# Changing an antibody Fv at its interface with a RelE/ParE toxin

The target, a bacterial RelE/ParE family toxin from a type II toxin-antitoxin system: MAYRVVVLPSAEADLEKLDAEIRRRVLRRLSWLGDNAAQVVHHQLANMPEDLAGLCRYRVGDYRIVYWIQHQLETMKVYRIQHRSEVYRRL

The starting antibody Fv: VH: EVQLVESGAEVKKPGSSVKVSCKASGGTFEDYGYSWVRQAPGQGLEWMGGIFAFDGKTNYAQKFQGRVTITADRSTSTVYMELSGLRSEDTAVYYCARALGYSLFKNIGLWGRGTLVTVSS VL: QSVLTQPPSASGTPGQRVTISCSGSSSNIGAGYVYWYQQLPGTAPKLLIYRDNQRPSGVPDRFSGSKSGTSASLAISGLRSEDEADYYCATDGNRGNGLVFGGGTKLTVL

Binder residues are labelled VH or VL, and numbering is sequential along each chain. On the target's helices, VH Glu30 and Asp31 form salt bridges with target Arg24, and VH Asp31 also pairs with target Arg23. VH Phe54 lies against target Leu27 and Arg28. On a target strand, Val5 meets VH Leu104 and Val6 meets VL Tyr33.

Nothing here is measured: every structure and every effect on binding is a model's prediction.

## VH Tyr102→Asp

For predicted binding, is this mutant an upgrade or a downgrade on the starting design?

A downgrade. VH Tyr102, in CDR-H3, rests against target Leu15, Glu16, Arg23 and Leu27 and makes a backbone hydrogen bond to target Glu12. The mutant cannot be placed reliably. Aspartate probably covers too little of this surface and brings negative charge near two glutamates.

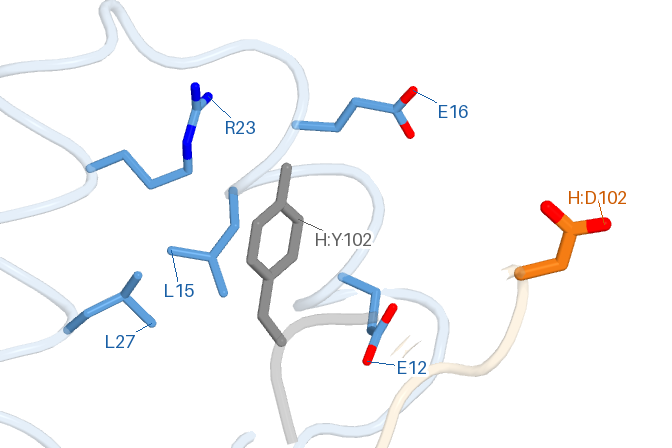
VH Tyr102→Asp overlaid on the earlier pose, with the old side chain gray, the new one orange, and target Glu12, Leu15, Glu16, Arg23 and Leu27 blue. Here and below, any dashes link polar atoms that lie close in one sampled model; a bond that most other predictions lack is treated as absent in the text.

## VH Tyr102→Trp

Could tryptophan at the same position boost binding?

No, predicted binding falls. Tyrosine's contacts give way to an uncertain binding arrangement. Aromatic character alone seems insufficient, perhaps because the double ring is too bulky.

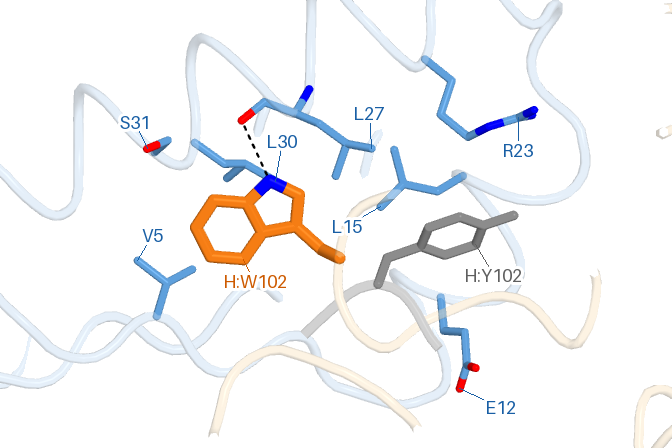
VH Tyr102→Trp with target residues including Glu12, Leu15, Arg23 and Leu27.

## VL Gly93→Pro

Does this change give the target a stronger partner?

No, a weaker one is predicted. The CDR-L3 glycine only grazes target Arg4, and the mutant has no dependable pose. With so little contact to lose, proline's restriction of the backbone is a plausible cause.

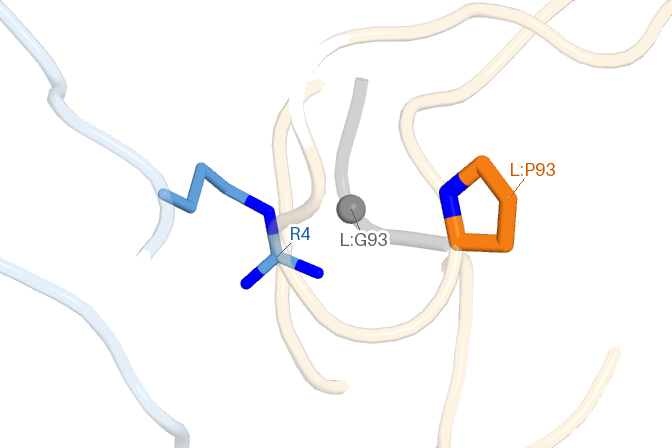
VL Gly93→Pro overlaid on the earlier pose, with target Arg4.

## VH Ser103→Val

Is this mutant predicted to improve on the starting design?

No, it is a step backward. The CDR-H3 serine lightly brushes target Val7 and Glu12, and with valine the docking becomes uncertain. Branching may crowd the loop, though these faint contacts cannot establish why.

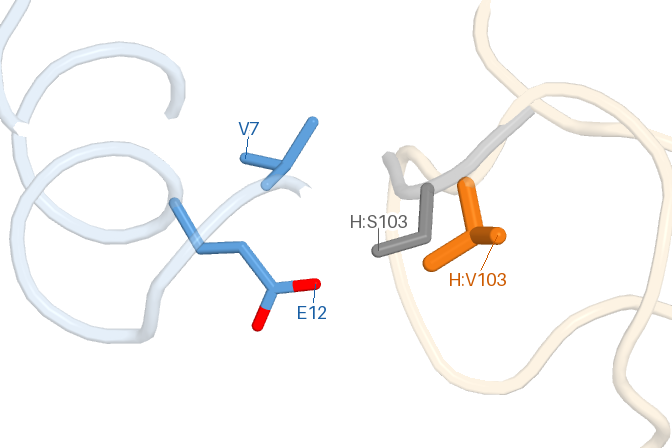
VH Ser103→Val with target Val7 and Glu12.

## VH Phe52→Tyr

Is adding a hydroxyl to this CDR-H2 ring an upgrade or a downgrade?

A predicted upgrade, and the mutant becomes the best design so far. Neither ring touches the target consistently in this comparison, so direct contacts do not explain the gain. VH Tyr52 is carried forward.

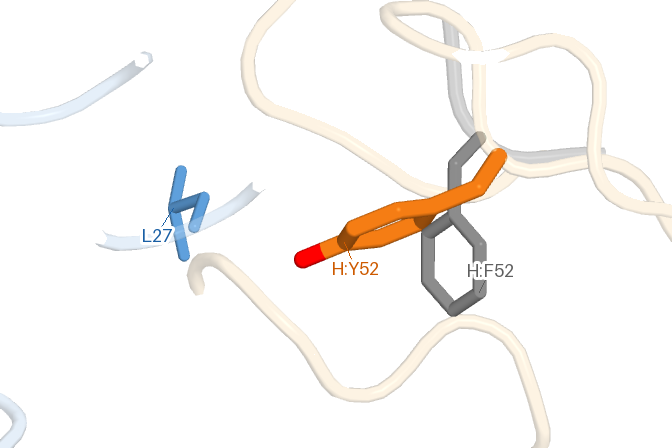
VH Phe52→Tyr with target Leu27.

## VH Asp31→Thr

Could threonine at this CDR-H1 position strengthen binding?

No, it is expected to weaken it. The aspartate forms salt bridges with target Arg23 and Arg24, whereas the mutant has no reliable placement. A neutral side chain probably cannot replace that attraction to two adjacent positive charges.

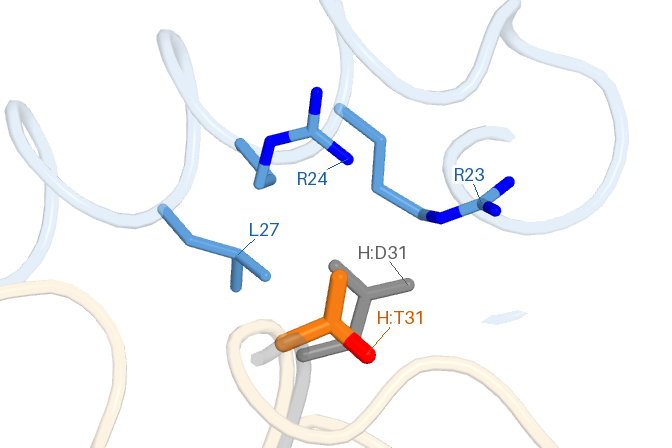
VH Asp31→Thr with target Arg23, Arg24 and Leu27.

## VH Tyr102→Phe

Does removing this hydroxyl make a stronger partner than the best design so far?

No, the model predicts a weaker one. VH Tyr102 now also packs against target Glu12 and hydrogen-bonds to target Glu16. Phenylalanine keeps the ring, yet its pose is uncertain. This suggests that a polar tip suits the partly charged site.

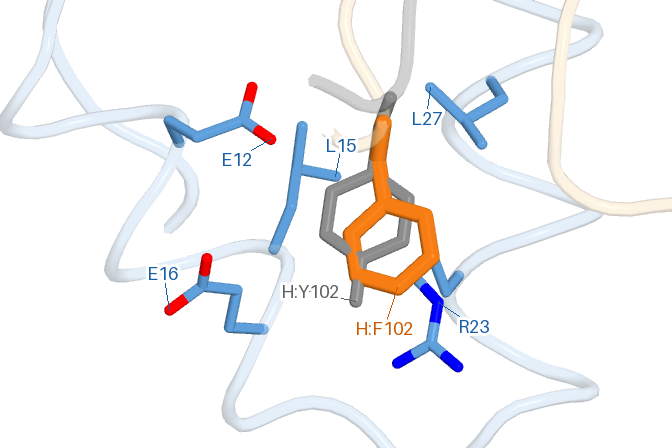
VH Tyr102→Phe with target Glu12, Leu15, Glu16, Arg23 and Leu27.

## VH Tyr102→Gln

Is glutamine here predicted to be an improvement?

No, it is a large step backward, with no trustworthy pose. Glutamine can form hydrogen bonds, but probably cannot reproduce the ring's broad contact with target Leu15, Arg23 and Leu27.

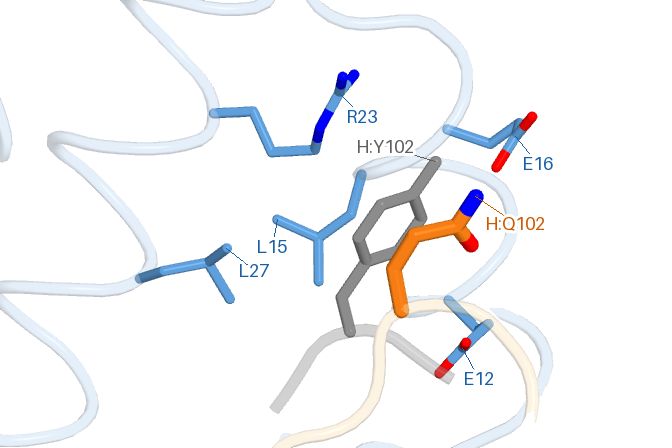
VH Tyr102→Gln overlaid on the earlier pose, with target Glu12, Leu15, Glu16, Arg23 and Leu27.

## VH Phe105→Leu

Is leucine at this CDR-H3 position an upgrade or a downgrade?

A large predicted upgrade, and it joins VH Tyr52 in the best design so far. Phenylalanine makes no lasting target contact, while leucine settles against target Arg4 and Val6. Neighbouring VH Leu104 gains contact with target Leu30 and Ser31, although VL Arg95 stops packing against target Glu74. The smaller hydrophobic side chain may let the loop sit more snugly along the strand.

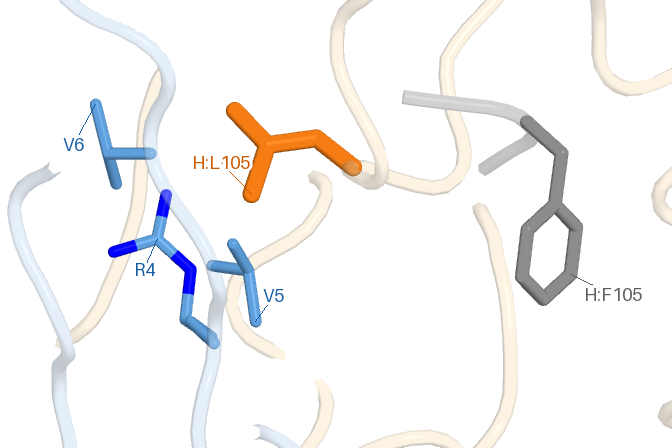
VH Phe105→Leu with target Arg4, Val5 and Val6, the old binder overlaid on the new pose.

## VH Tyr102→Arg

Could arginine near target Glu12 and Glu16 boost binding?

No, predicted binding drops sharply. Tyrosine contacts both glutamates as well as target Leu15, Arg23 and Leu27, while the mutant cannot be positioned with confidence. Any attraction to the acids may be outweighed by lost ring packing and repulsion from target Arg23.

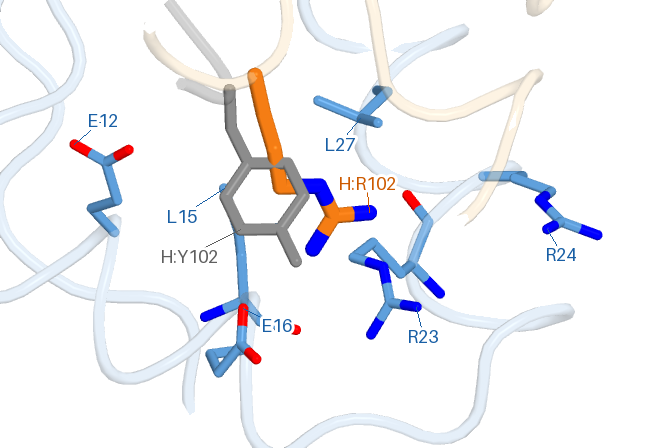
VH Tyr102→Arg overlaid on the earlier pose, with target residues including Glu12, Glu16 and Arg23.

## VH Leu105→Arg

Does arginine at this position give the target a stronger partner?

No, a much weaker one is predicted. Leucine's packing against target Arg4 and Val6 gives way to glancing contact with target Val6, Val7 and Glu12. Elsewhere, VH Asp31 and Asp55 lose packing against target Arg23 and Arg28 respectively, and VH Tyr102 loses its hydrogen bond to target Glu16.

Target Glu12 gains contact with VH Ser103 and a salt bridge with VL Arg51, which do not compensate. A long, positive side chain probably fits poorly beside target Arg4.

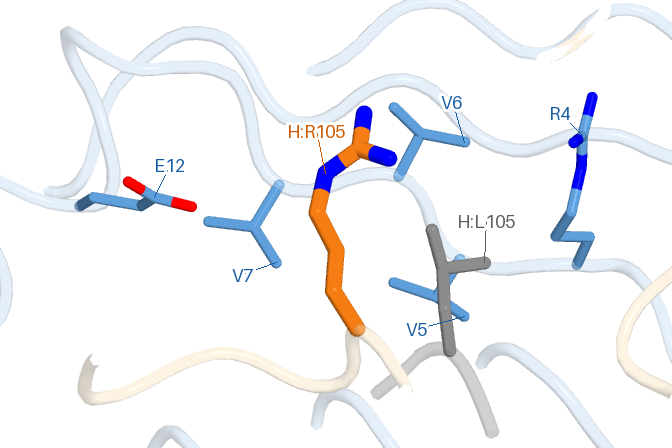
VH Leu105→Arg with target Arg4, Val5, Val6, Val7 and Glu12.

## VL Ala31→Val

Is this CDR-L1 mutant predicted to improve on the best design so far?

No, it is a step backward. Valine keeps alanine's backbone hydrogen bond to target Arg4 and adds contact with target Leu73, while VL Arg51 gains contact with target Pro9. However, VH Tyr102 loses its bond to target Glu16, and VH Leu104 loses contact with target Ser31. The extra bulk may shift the wider interface.

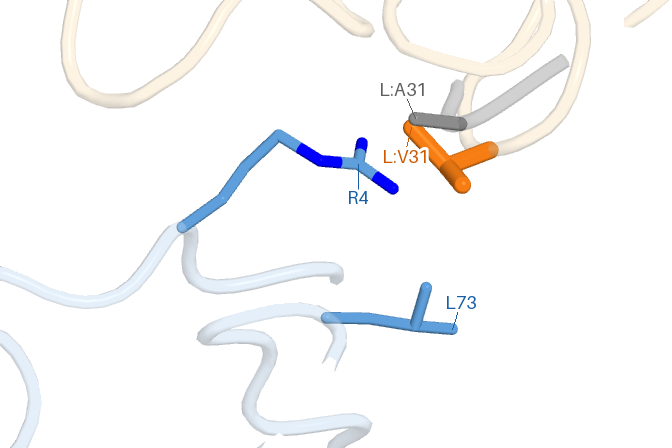
VL Ala31→Val with target Arg4 and Leu73, the old binder overlaid on the new pose.

## VH Asn107→Thr

Is this CDR-H3 change an upgrade or a downgrade?

A large predicted downgrade. Neither residue holds a steady contact with the target. Even so, VH Asp31 loses its salt bridge to target Arg24, VH Asp55 its packing against target Arg28, and VH Tyr102 its bond to target Glu16. Asparagine may act indirectly by supporting the loop's shape.

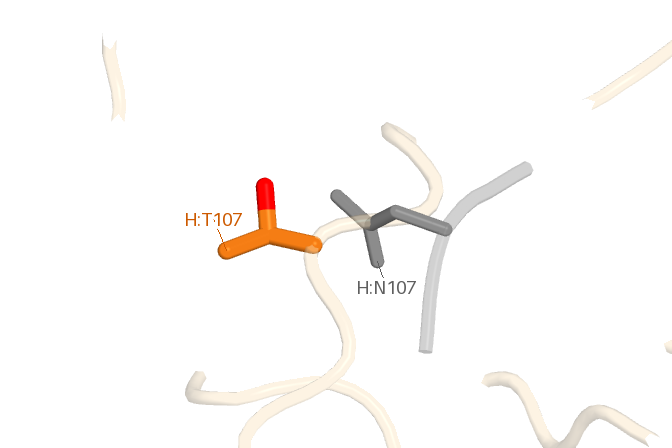
VH Asn107→Thr, with no target residue close enough to draw.

## VH Thr28→Glu

Could another acid in CDR-H1 boost binding?

Yes, predicted binding improves, and the change is kept. Threonine only skims target Arg23 and Arg24, whereas glutamate forms a salt bridge with the latter. Its reach and charge appear to suit this basic patch. The gain comes even though VH Tyr102 loses its hydrogen bond to target Glu16, so that loss alone is unlikely to explain the earlier setbacks.

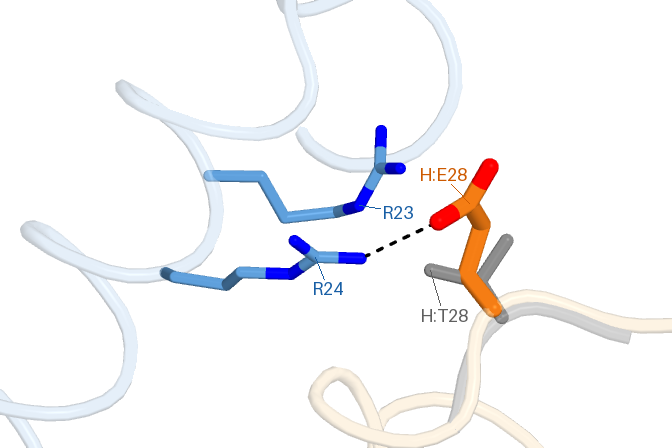
VH Thr28→Glu with target Arg23 and Arg24.

## VL Asp92→Ser

Does serine at this CDR-L3 position make a stronger partner?

No, the modelled partner is far weaker. Aspartate's salt bridge with target Arg4 becomes simple packing. VL Ala31 loses its backbone bond to that arginine, and VH Asp55 its hydrogen bond to target Ser31.

Backbone bonds appear between VL Ser27 and target Arg4 and between VH Tyr102 and target Glu12, and VL Ala31 reaches target Leu73. These gains seem a poor exchange for the charge pair.

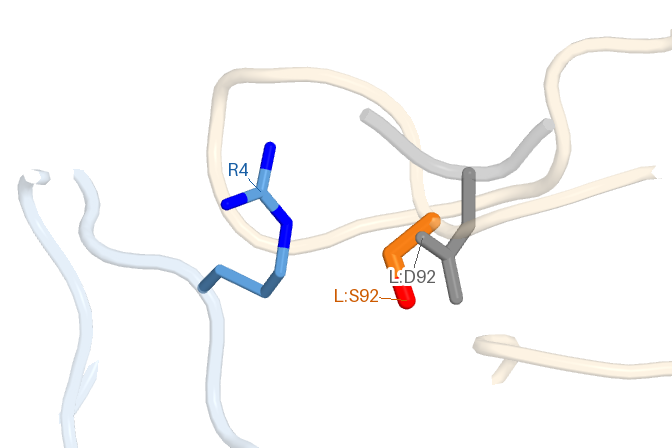
VL Asp92→Ser with target Arg4.

## VH Leu105→Ile

Is leucine's isomer predicted to be an improvement?

No, it is a large step backward. Leucine lies against target Arg4 and Val6, but isoleucine keeps no consistent target contact, although VH Tyr102 gains a backbone bond to target Glu12. Since size and hydrophobicity are similar, branching closer to the backbone probably spoils the fit.

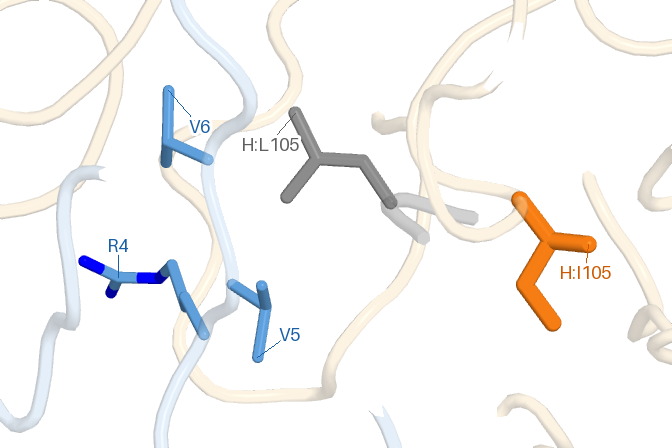
VH Leu105→Ile with target Arg4, Val5 and Val6.

## VH Thr28→Glu + VH Phe52→Tyr + VH Phe105→Leu

The best design overall carries these three changes and is predicted, with a confidently modelled interface, to bind far better than the start.

Its sequence: VH: EVQLVESGAEVKKPGSSVKVSCKASGGEFEDYGYSWVRQAPGQGLEWMGGIYAFDGKTNYAQKFQGRVTITADRSTSTVYMELSGLRSEDTAVYYCARALGYSLLKNIGLWGRGTLVTVSS VL: QSVLTQPPSASGTPGQRVTISCSGSSSNIGAGYVYWYQQLPGTAPKLLIYRDNQRPSGVPDRFSGSKSGTSASLAISGLRSEDEADYYCATDGNRGNGLVFGGGTKLTVL

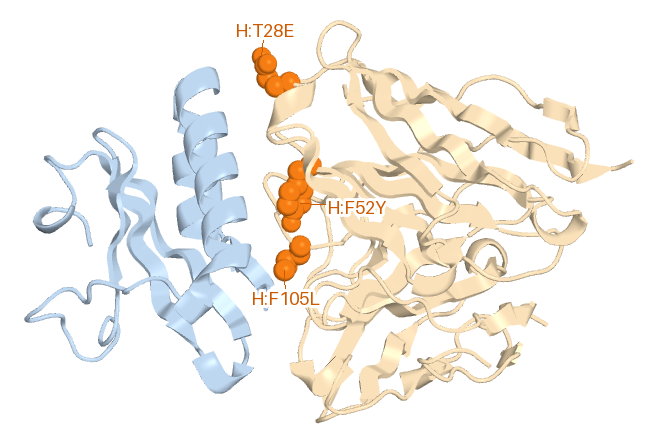
The whole final complex, with the target pale blue, the binder pale orange and the changed side chains as orange spheres.

## What this target wants from a binder

The predictions favor acids facing the target's arginines: VH Glu28, Glu30 and Asp31 at the patch formed by target Arg23 and Arg24, and VL Asp92 at target Arg4. They favor tyrosine at VH 102, where it outperforms all five replacements, and leucine at VH 105, where shape appears to matter as well as hydrophobicity. Tyrosine is also preferred at VH 52, which touches target Ser31 in the final model. VH Phe54 and Leu104 supply further packing, though they, like VH Glu30, are never varied.

The predictions argue against neutral replacements for VH Asp31 or VL Asp92, and against arginine at VH 102 or 105. They also favor keeping VL Ala31, VL Gly93, VH Ser103 and VH Asn107, where the branched or rigid replacements tried all fare worse.